Target, an Activin_recp domain-containing protein from Ascaridoidea (possibly just one domain of it): LRITTILVCIFSVFGEALRCRYGGKVRHYGRVISIPGGNQTCLPTTHYCLKLEFDFLAHDGRYKGVLRLCDSEMSGFKEKFCLLDGCVTQYEHGGGKARVCCCSTDFCDPSGTLRYSAGIFPLLALLTFTLT

Starting binder, a 120-residue nanobody: QVQLQESGGGLVQPGGSLRLSCAASGSISLPIAMGWYRQAPGKQREQVATINFRGSADYADSVKGRFTISRDNAKNTVYLQMNSLKPEDTAVYYCNAIGLLPYLRFKESWGQGTQVTVSS

Predicted complex (target, then binder):
Amino acid sequence: LRITTILVCIFSVFGEALRCRYGGKVRHYGRVISIPGGNQTCLPTTHYCLKLEFDFLAHDGRYKGVLRLCDSEMSGFKEKFCLLDGCVTQYEHGGGKARVCCCSTDFCDPSGTLRYSAGIFPLLALLTFTLT
Amino acid sequence: QVQLQESGGGLVQPGGSLRLSCAASGSISLPIAMGWYRQAPGKQREQVATINFRGSADYADSVKGRFTISRDNAKNTVYLQMNSLKPEDTAVYYCNAIGLLPYLRFKESWGQGTQVTVSS
């Protein structure tokens, strides 16, 4: 293995930020709010494109829509949505729901069921055992 | 809760310019989009320009090339530069924000509005 080959491989591993679609539409009080977007390069630490399909009944009315973005922490509440490719439905207190969809290739459009690796469960059980 | 305060409206002659500002305070760290809407007498409120958290913007066809929306993240402020103003731009201009609060909760906020009048 030549030094040049090693450097190219290392550079390829570190060199590409994920690119995602960004934007969406939110309905509130019967009006549609268009969130401008397009194609965007994510921060280097972002490994997923995220699609949220949501329908919440909040105190100030119903919010329903679709939002696409890079999966990254927003504000100070450190919300990350994605661990694996696929979709999962989350249910909120008060009867709302969101379908959280994740994918990890440029401009992907996630639609599948969240894939849960069989190996994750034994690893989590091992960590719980060793820490208790 | 986000509070929005507009400024910069007024009376201007056709062809003139105005710059609107919208300062956001409170829990503004989560706005995924901010923008400007306007409402002329007897008409429905319409979108003028919106800008997302990352700086991408959309404009109504009637203002493209004349209006520019921008943001200053350090000041939590969004601006609307309005050039080549026409009498049909006369309206109350409202700042709008849509934020994402913890636990996937959206919140829309409106300013009180600022009058823009374009007349000779």

The site is a largely hydrophobic set of target strands, including Val26, Ile35, Phe54, Tyr63 and Leu67, bordered by loops that carry Pro36, Asp60 and Phe77. The nanobody's CDR1 and CDR3 lie against the strands, while CDR2 sits by target Tyr22 and Pro36. Numbering is sequential along each chain, with no antibody scheme applied. All structures and binding outcomes here are computed, not measured.

## Variant 1: F53Y and F106L

Swapping in F53Y and F106L is predicted to make the nanobody a stronger binder. In CDR2, Phe53 only grazes target Tyr22, whereas Tyr53 rests against it and Met74. In CDR3, Leu106 keeps target Phe54 and Tyr63 and trades Phe56 and Leu67 for Val26. Nearby, binder Leu104 gains target Val100, so the smaller residue may let the loop settle better. Either substitution could be responsible, and both enter the parent sequence, the best design so far.

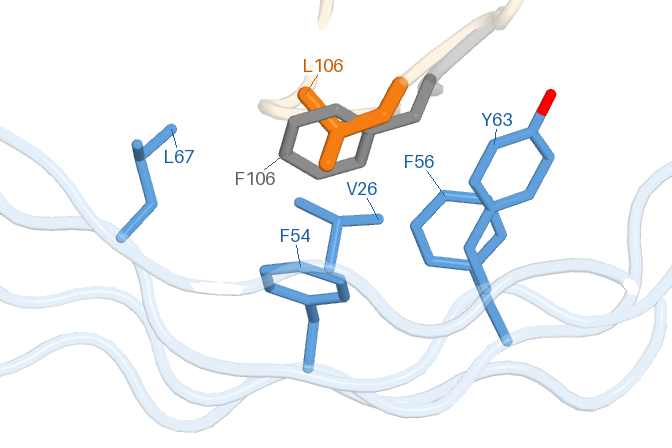
F106L beside target Val26, Phe54, Phe56, Tyr63 and Leu67, with the old side chain gray, the new one orange and the target blue. Only one of the repeated predictions is pictured each time, with dashes for its possible hydrogen bonds; the text follows the consensus of the predictions, so the two can differ.

## Variant 2: P102A and L106R

Predicted affinity following P102A and L106R turns out far lower. No reliable pose emerges, so there are no new contacts to read. Binder Pro102 only brushes target Phe77, though it may stiffen CDR3. The likelier problem is a charged arginine where Leu106 meets the hydrophobic target residues Val26, Phe54 and Tyr63.

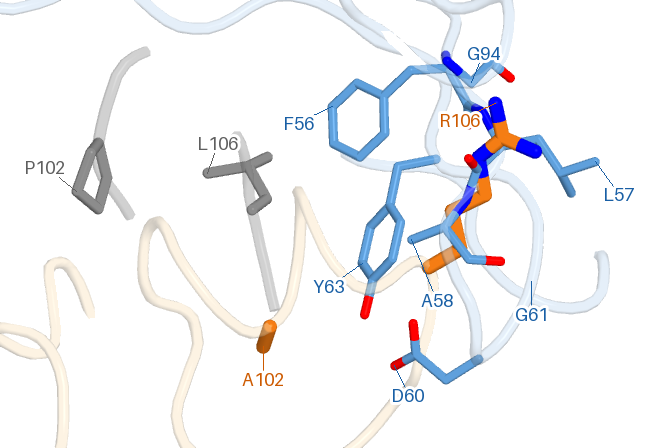
L106R and P102A laid onto the parent's pose, near target Phe56, Asp60 and Tyr63.

## Variant 3: N52S and L101T

Against the target, the N52S and L101T form is predicted to perform better than the parent sequence. In CDR2, Ser52 keeps the asparagine's contacts with target Tyr22 and Pro36, including the hydrogen bond to the Pro36 backbone. Binder Arg54 now reaches target Tyr22, and binder Ser56 reaches Pro36 and Gly37, suggesting that a shorter side chain lets CDR2 sit closer. CDR3 position 101 skims target Phe77 either way. The effects are not separated, and both substitutions carry forward.

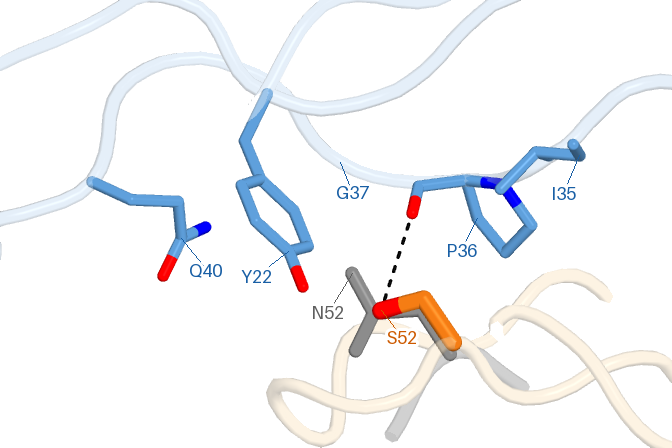
N52S with target Tyr22, Ile35, Pro36, Gly37 and Gln40.

## Variant 4: I32L and L106F

As far as predicted binding goes, I32L with L106F is detrimental. In CDR1, Leu32 contacts target Ile35 and Leu67 just as isoleucine does. The restored Phe106 adds target Phe56 and Leu67, but binder Leu100 loses target Leu67 and binder Leu104 loses target Val100. The ring may be gaining contacts at its neighbors' expense.

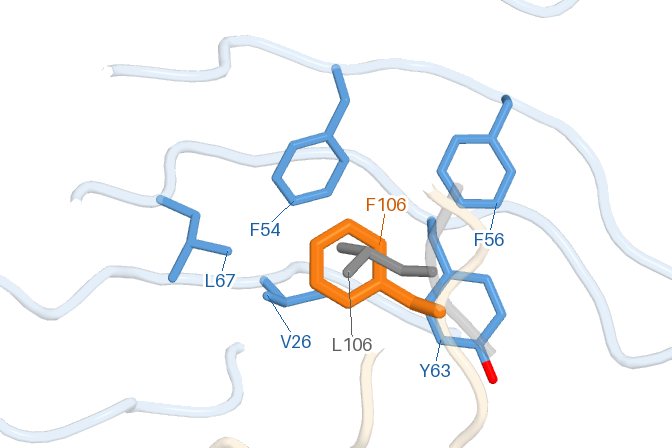
L106F among target Val26, Phe54, Phe56, Tyr63 and Leu67.

## Variant 5: Y103R

The binder is changed by Y103R, with no net effect on predicted binding. Tyr103 in CDR3 has no consistent partner, while arginine forms a salt bridge with target Glu92. An exposed charge pair often gains little over staying solvated, and binder Leu100 also slips off target Leu67. The parent keeps tyrosine.

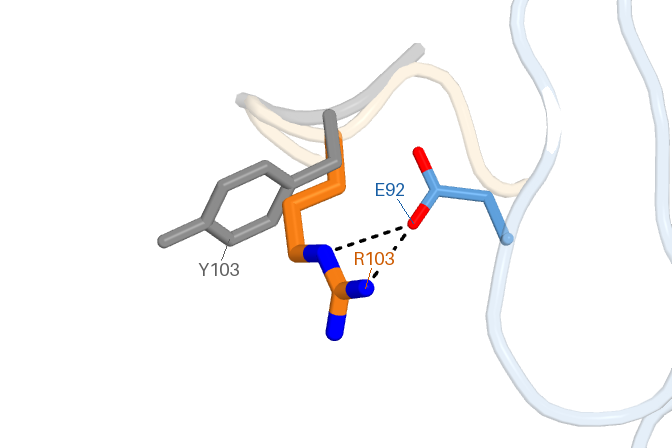
Y103R beside target Glu92.

## Variant 6: A33F and Y53F

Set against the parent sequence, the A33F and Y53F variant shows inferior predicted binding. Ala33 in CDR1 sits against target Ile35, but phenylalanine reaches Val26, Ile33 and Tyr63 instead, and the pose shifts. Binder position 53 moves from the fringe of target Tyr22 to Ile35 and Leu67, and binder Ser52 loses its hydrogen bond to target Pro36. Plausibly there is no room for a ring at 33 in the original pose.

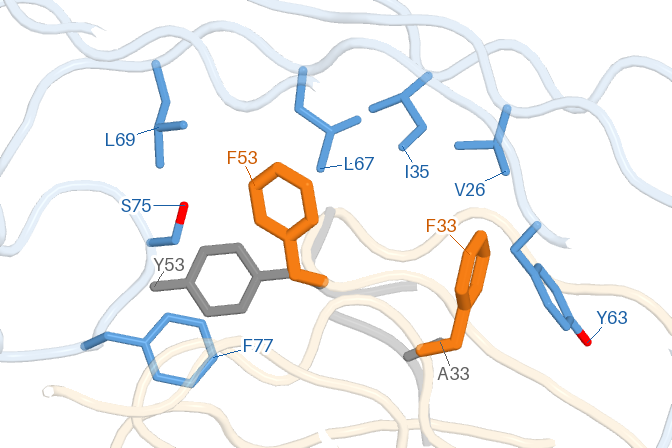
Y53F and A33F, with the old binder laid onto the new pose, near target Val26, Ile35, Tyr63 and Leu67.

## Variant 7: Y53F and S56N

Swapping in Y53F and S56N is expected to leave an about equally good binder. Phe53 rests on target Met74, while Asn56 keeps the serine's contacts with target Pro36 and Gly37 and adds a hydrogen bond to the Gly37 backbone. Neither is kept. Since Y53F is tolerated here, A33F looks the likelier culprit in variant 6.

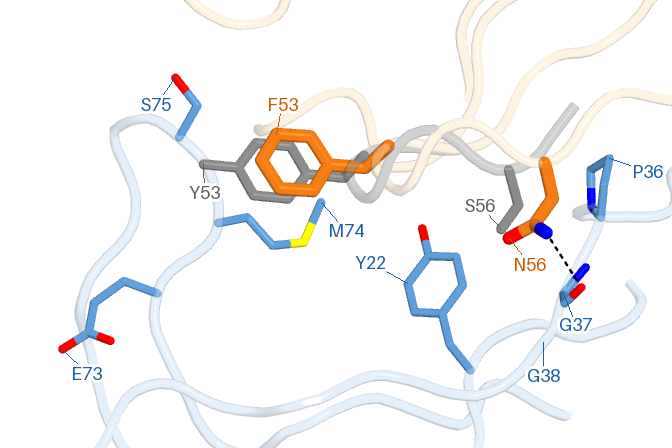
S56N and Y53F near target Tyr22, Pro36, Gly37 and Met74.

## Variant 8: T101I and L106D

Modelled affinity following T101I and L106D turns out far lower. The complex has no dependable pose. Binder position 101 is peripheral and has already held the similar leucine, which points toward Asp106. Burying a carboxylate against target Val26, Phe54 and Tyr63 would mean shedding its water with little in return.

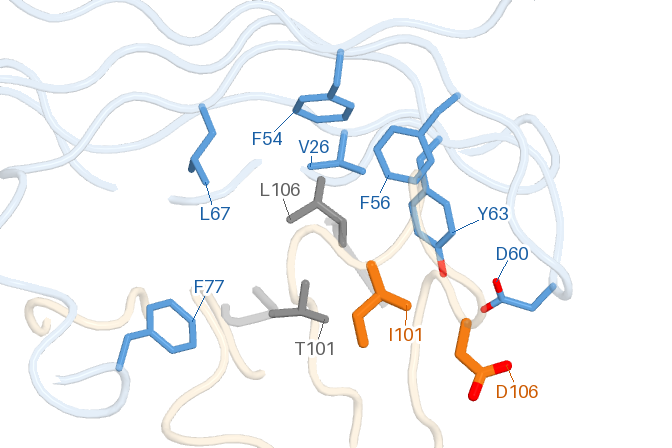
L106D and T101I laid onto the parent's pose, near target Val26, Phe54, Tyr63 and Phe77.

## Variant 9: L30M and T101W

The L30M and T101W form is predicted to perform worse than the parent sequence. Met30 in CDR1 keeps the leucine's contact with target Met74, and Trp101 finds no lasting partner. Binder Leu100, Leu104 and Arg105 lose target Leu67, Val100 and Phe56 respectively, so the bulky indole may be disturbing CDR3.

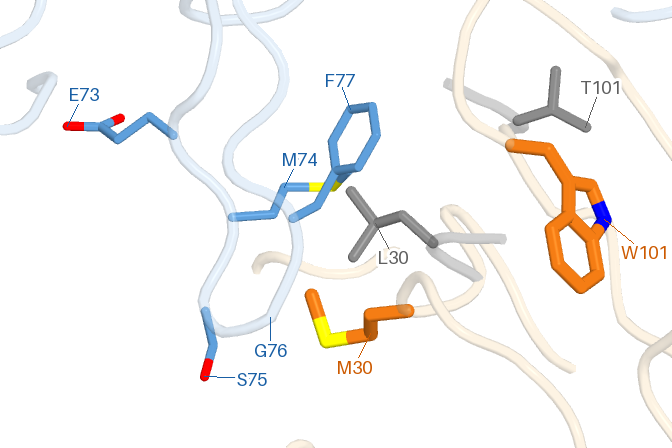
L30M and T101W near target Met74, Ser75 and Phe77.

## Variant 10: A57N and L100Y

For binding the target, A57N with L100Y is computed to be detrimental. CDR2 position 57 hardly meets target Pro36 in either form. In CDR3, Leu100 lies against target Leu67 and Met74, whereas tyrosine holds no stable contact, and binder Leu104 loses target Val100. The larger, more polar ring probably fits this hydrophobic spot poorly.

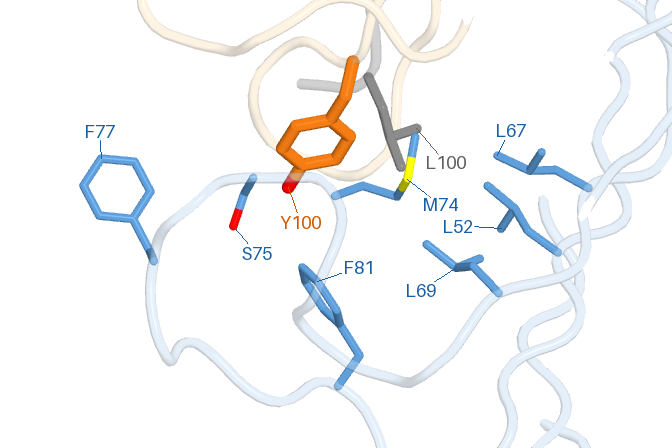
L100Y near target Leu52, Leu67, Met74 and Phe77.

## Variant 11: R54I

The binder is changed by R54I, and what follows is a predicted enhancement of binding. Arg54 in CDR2 contacts target Tyr22 and Gln40, hydrogen bonds to the Thr41 backbone and forms a salt bridge with Glu73. Isoleucine gives up both polar interactions, keeps Tyr22 and Gln40, and adds Gly38. A compact, branched side chain may cover this surface at less cost in desolvation and flexibility. This isolated substitution joins the parent sequence.

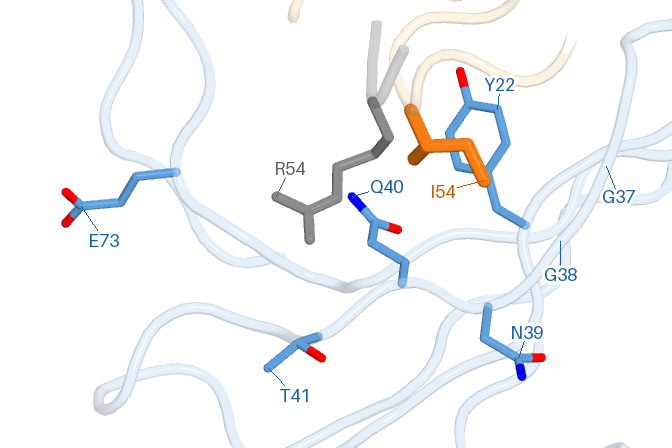
R54I with target Tyr22, Gly38, Gln40, Thr41 and Glu73.

## Variant 12: L104F

The L104F variant is indistinguishable from the parent sequence in predicted binding. Phe104 in CDR3 keeps the leucine's contacts with target Leu52, Phe81 and Val100 and adds Leu50. Binder Leu100 loses target Leu67, which may offset that gain. Either hydrophobe seems to fit, and leucine stays.

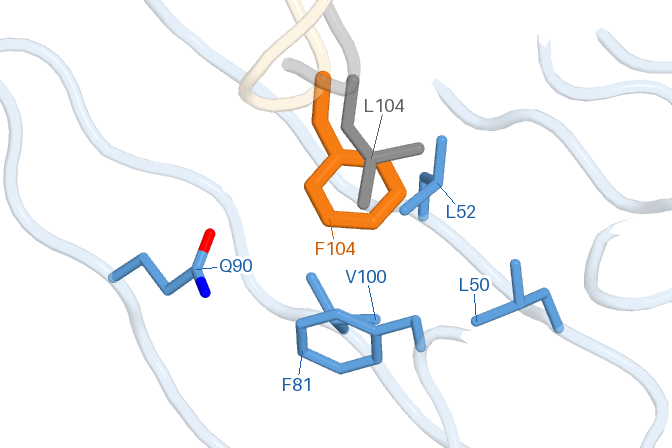
L104F among target Leu50, Leu52, Phe81 and Val100.

## Variant 13: I32T and L106R

Swapping in I32T and L106R is predicted to leave a much weaker binder. No credible pose is found. Threonine offers less nonpolar surface to target Ile35 and Leu67, which may contribute. Still, every variant with a charge at binder position 106 has fared this way despite different companion substitutions, making that charge the main suspect.

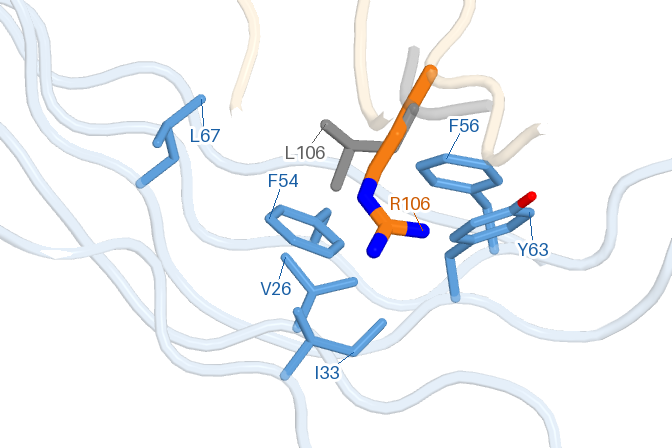
L106R laid onto the parent's pose, near target Val26, Phe54, Tyr63 and Leu67.

## Variant 14: I32L and R105Q

Predicted affinity following I32L and R105Q is essentially unchanged. Binder Leu32 preserves the backbone hydrogen bond to target Tyr22 and the contacts with Ile35 and Leu67. In CDR3, Gln105 stays on target Phe56 and replaces the salt bridge to Glu92 with a hydrogen bond, so the charge seems dispensable. Neither is kept, but the tolerance of I32L points to L106F as the cost in variant 4.

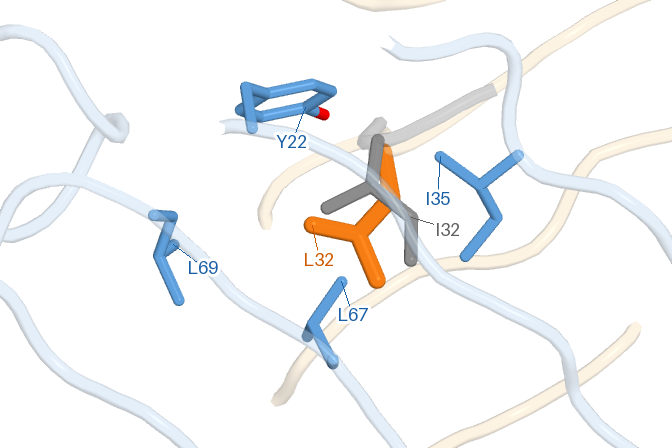
I32L with target Tyr22, Ile35, Leu67 and Leu69.

## Variant 15: S29F and S56T

The S29F and S56T form is modelled to perform on a par with the parent sequence. Ser29 in CDR1 grazes target Ser75 and Phe77, and phenylalanine finds no regular partner. Binder Thr56 retains target Pro36 and the hydrogen bond to the Gly37 backbone, as expected from its shared hydroxyl. Both serines stay.

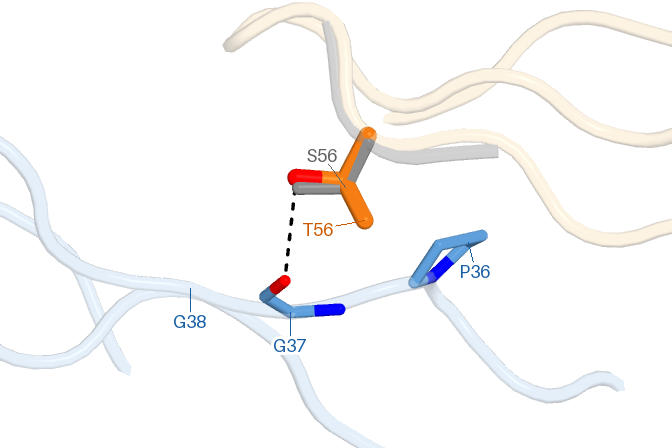
S56T beside target Pro36, Gly37 and Gly38.

## Variant 16: I28F

As far as predicted binding goes, I28F is neutral. Ile28 in CDR1 only brushes target Ser75, while phenylalanine reaches Phe77. That aromatic contact may be too peripheral to matter, and the parent is unchanged.

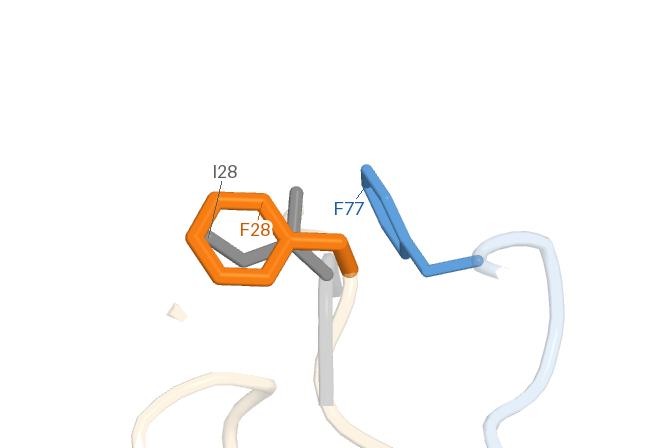
I28F beside target Phe77.

## Variant 17: I32W and E108T

The binder is changed by I32W and E108T, and the predicted result is impaired binding. Trp32 keeps the isoleucine's partners, but the pose shifts. In CDR3, Thr108 retains hydrogen bonds to target His28 and Tyr63 but loses the glutamate's salt bridge with Arg31. That target arginine also loses its hydrogen bond to framework Tyr37 and ends up near the like-charged binder Arg45. The lost charge pairing, the added bulk or both could be responsible.

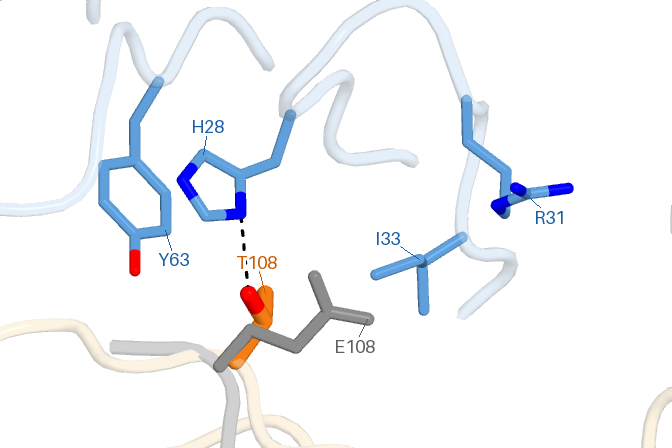
E108T with target His28, Arg31, Ile33 and Tyr63.

## The best design

The best design is variant 11, which carries N52S, F53Y, R54I, L101T and F106L. It is predicted to bind far better than the starting nanobody, with a confidently modelled interface.

Final sequence: QVQLQESGGGLVQPGGSLRLSCAASGSISLPIAMGWYRQAPGKQREQVATISYIGSADYADSVKGRFTISRDNAKNTVYLQMNSLKPEDTAVYYCNAIGLTPYLRLKESWGQGTQVTVSS

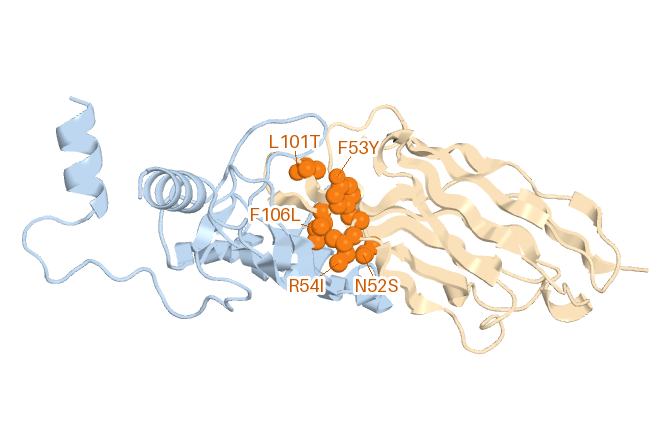
The final complex, with the target pale blue, the binder pale orange and the side chains that differ from the start as orange spheres.

The predictions favor aliphatic side chains on the target's hydrophobic strands. Binder Leu106 covers target Val26, Phe54 and Tyr63, and binder Leu100 covers Leu67 and Met74. Binder position 104 takes leucine or phenylalanine, position 32 takes isoleucine or leucine, and position 33 seems best left small.

In CDR2, they favor a compact hydrophobe at 54 against target Tyr22 and Gln40, with small polar residues at 52 and 56 hydrogen bonding to the target's Pro36 and Gly37 backbone. Binder Glu108 looks worth keeping opposite target Arg31. Binder Lys107 pairs with target Asp60 but was never varied.

Above all, the predictions argue against a charge at binder position 106. Large rings at 32, 33, 100, 101 or 106 also appear in the poorer variants, though always alongside another substitution. Extra contacts at the rim, such as with target Glu92 or Phe77, bring no predicted gain.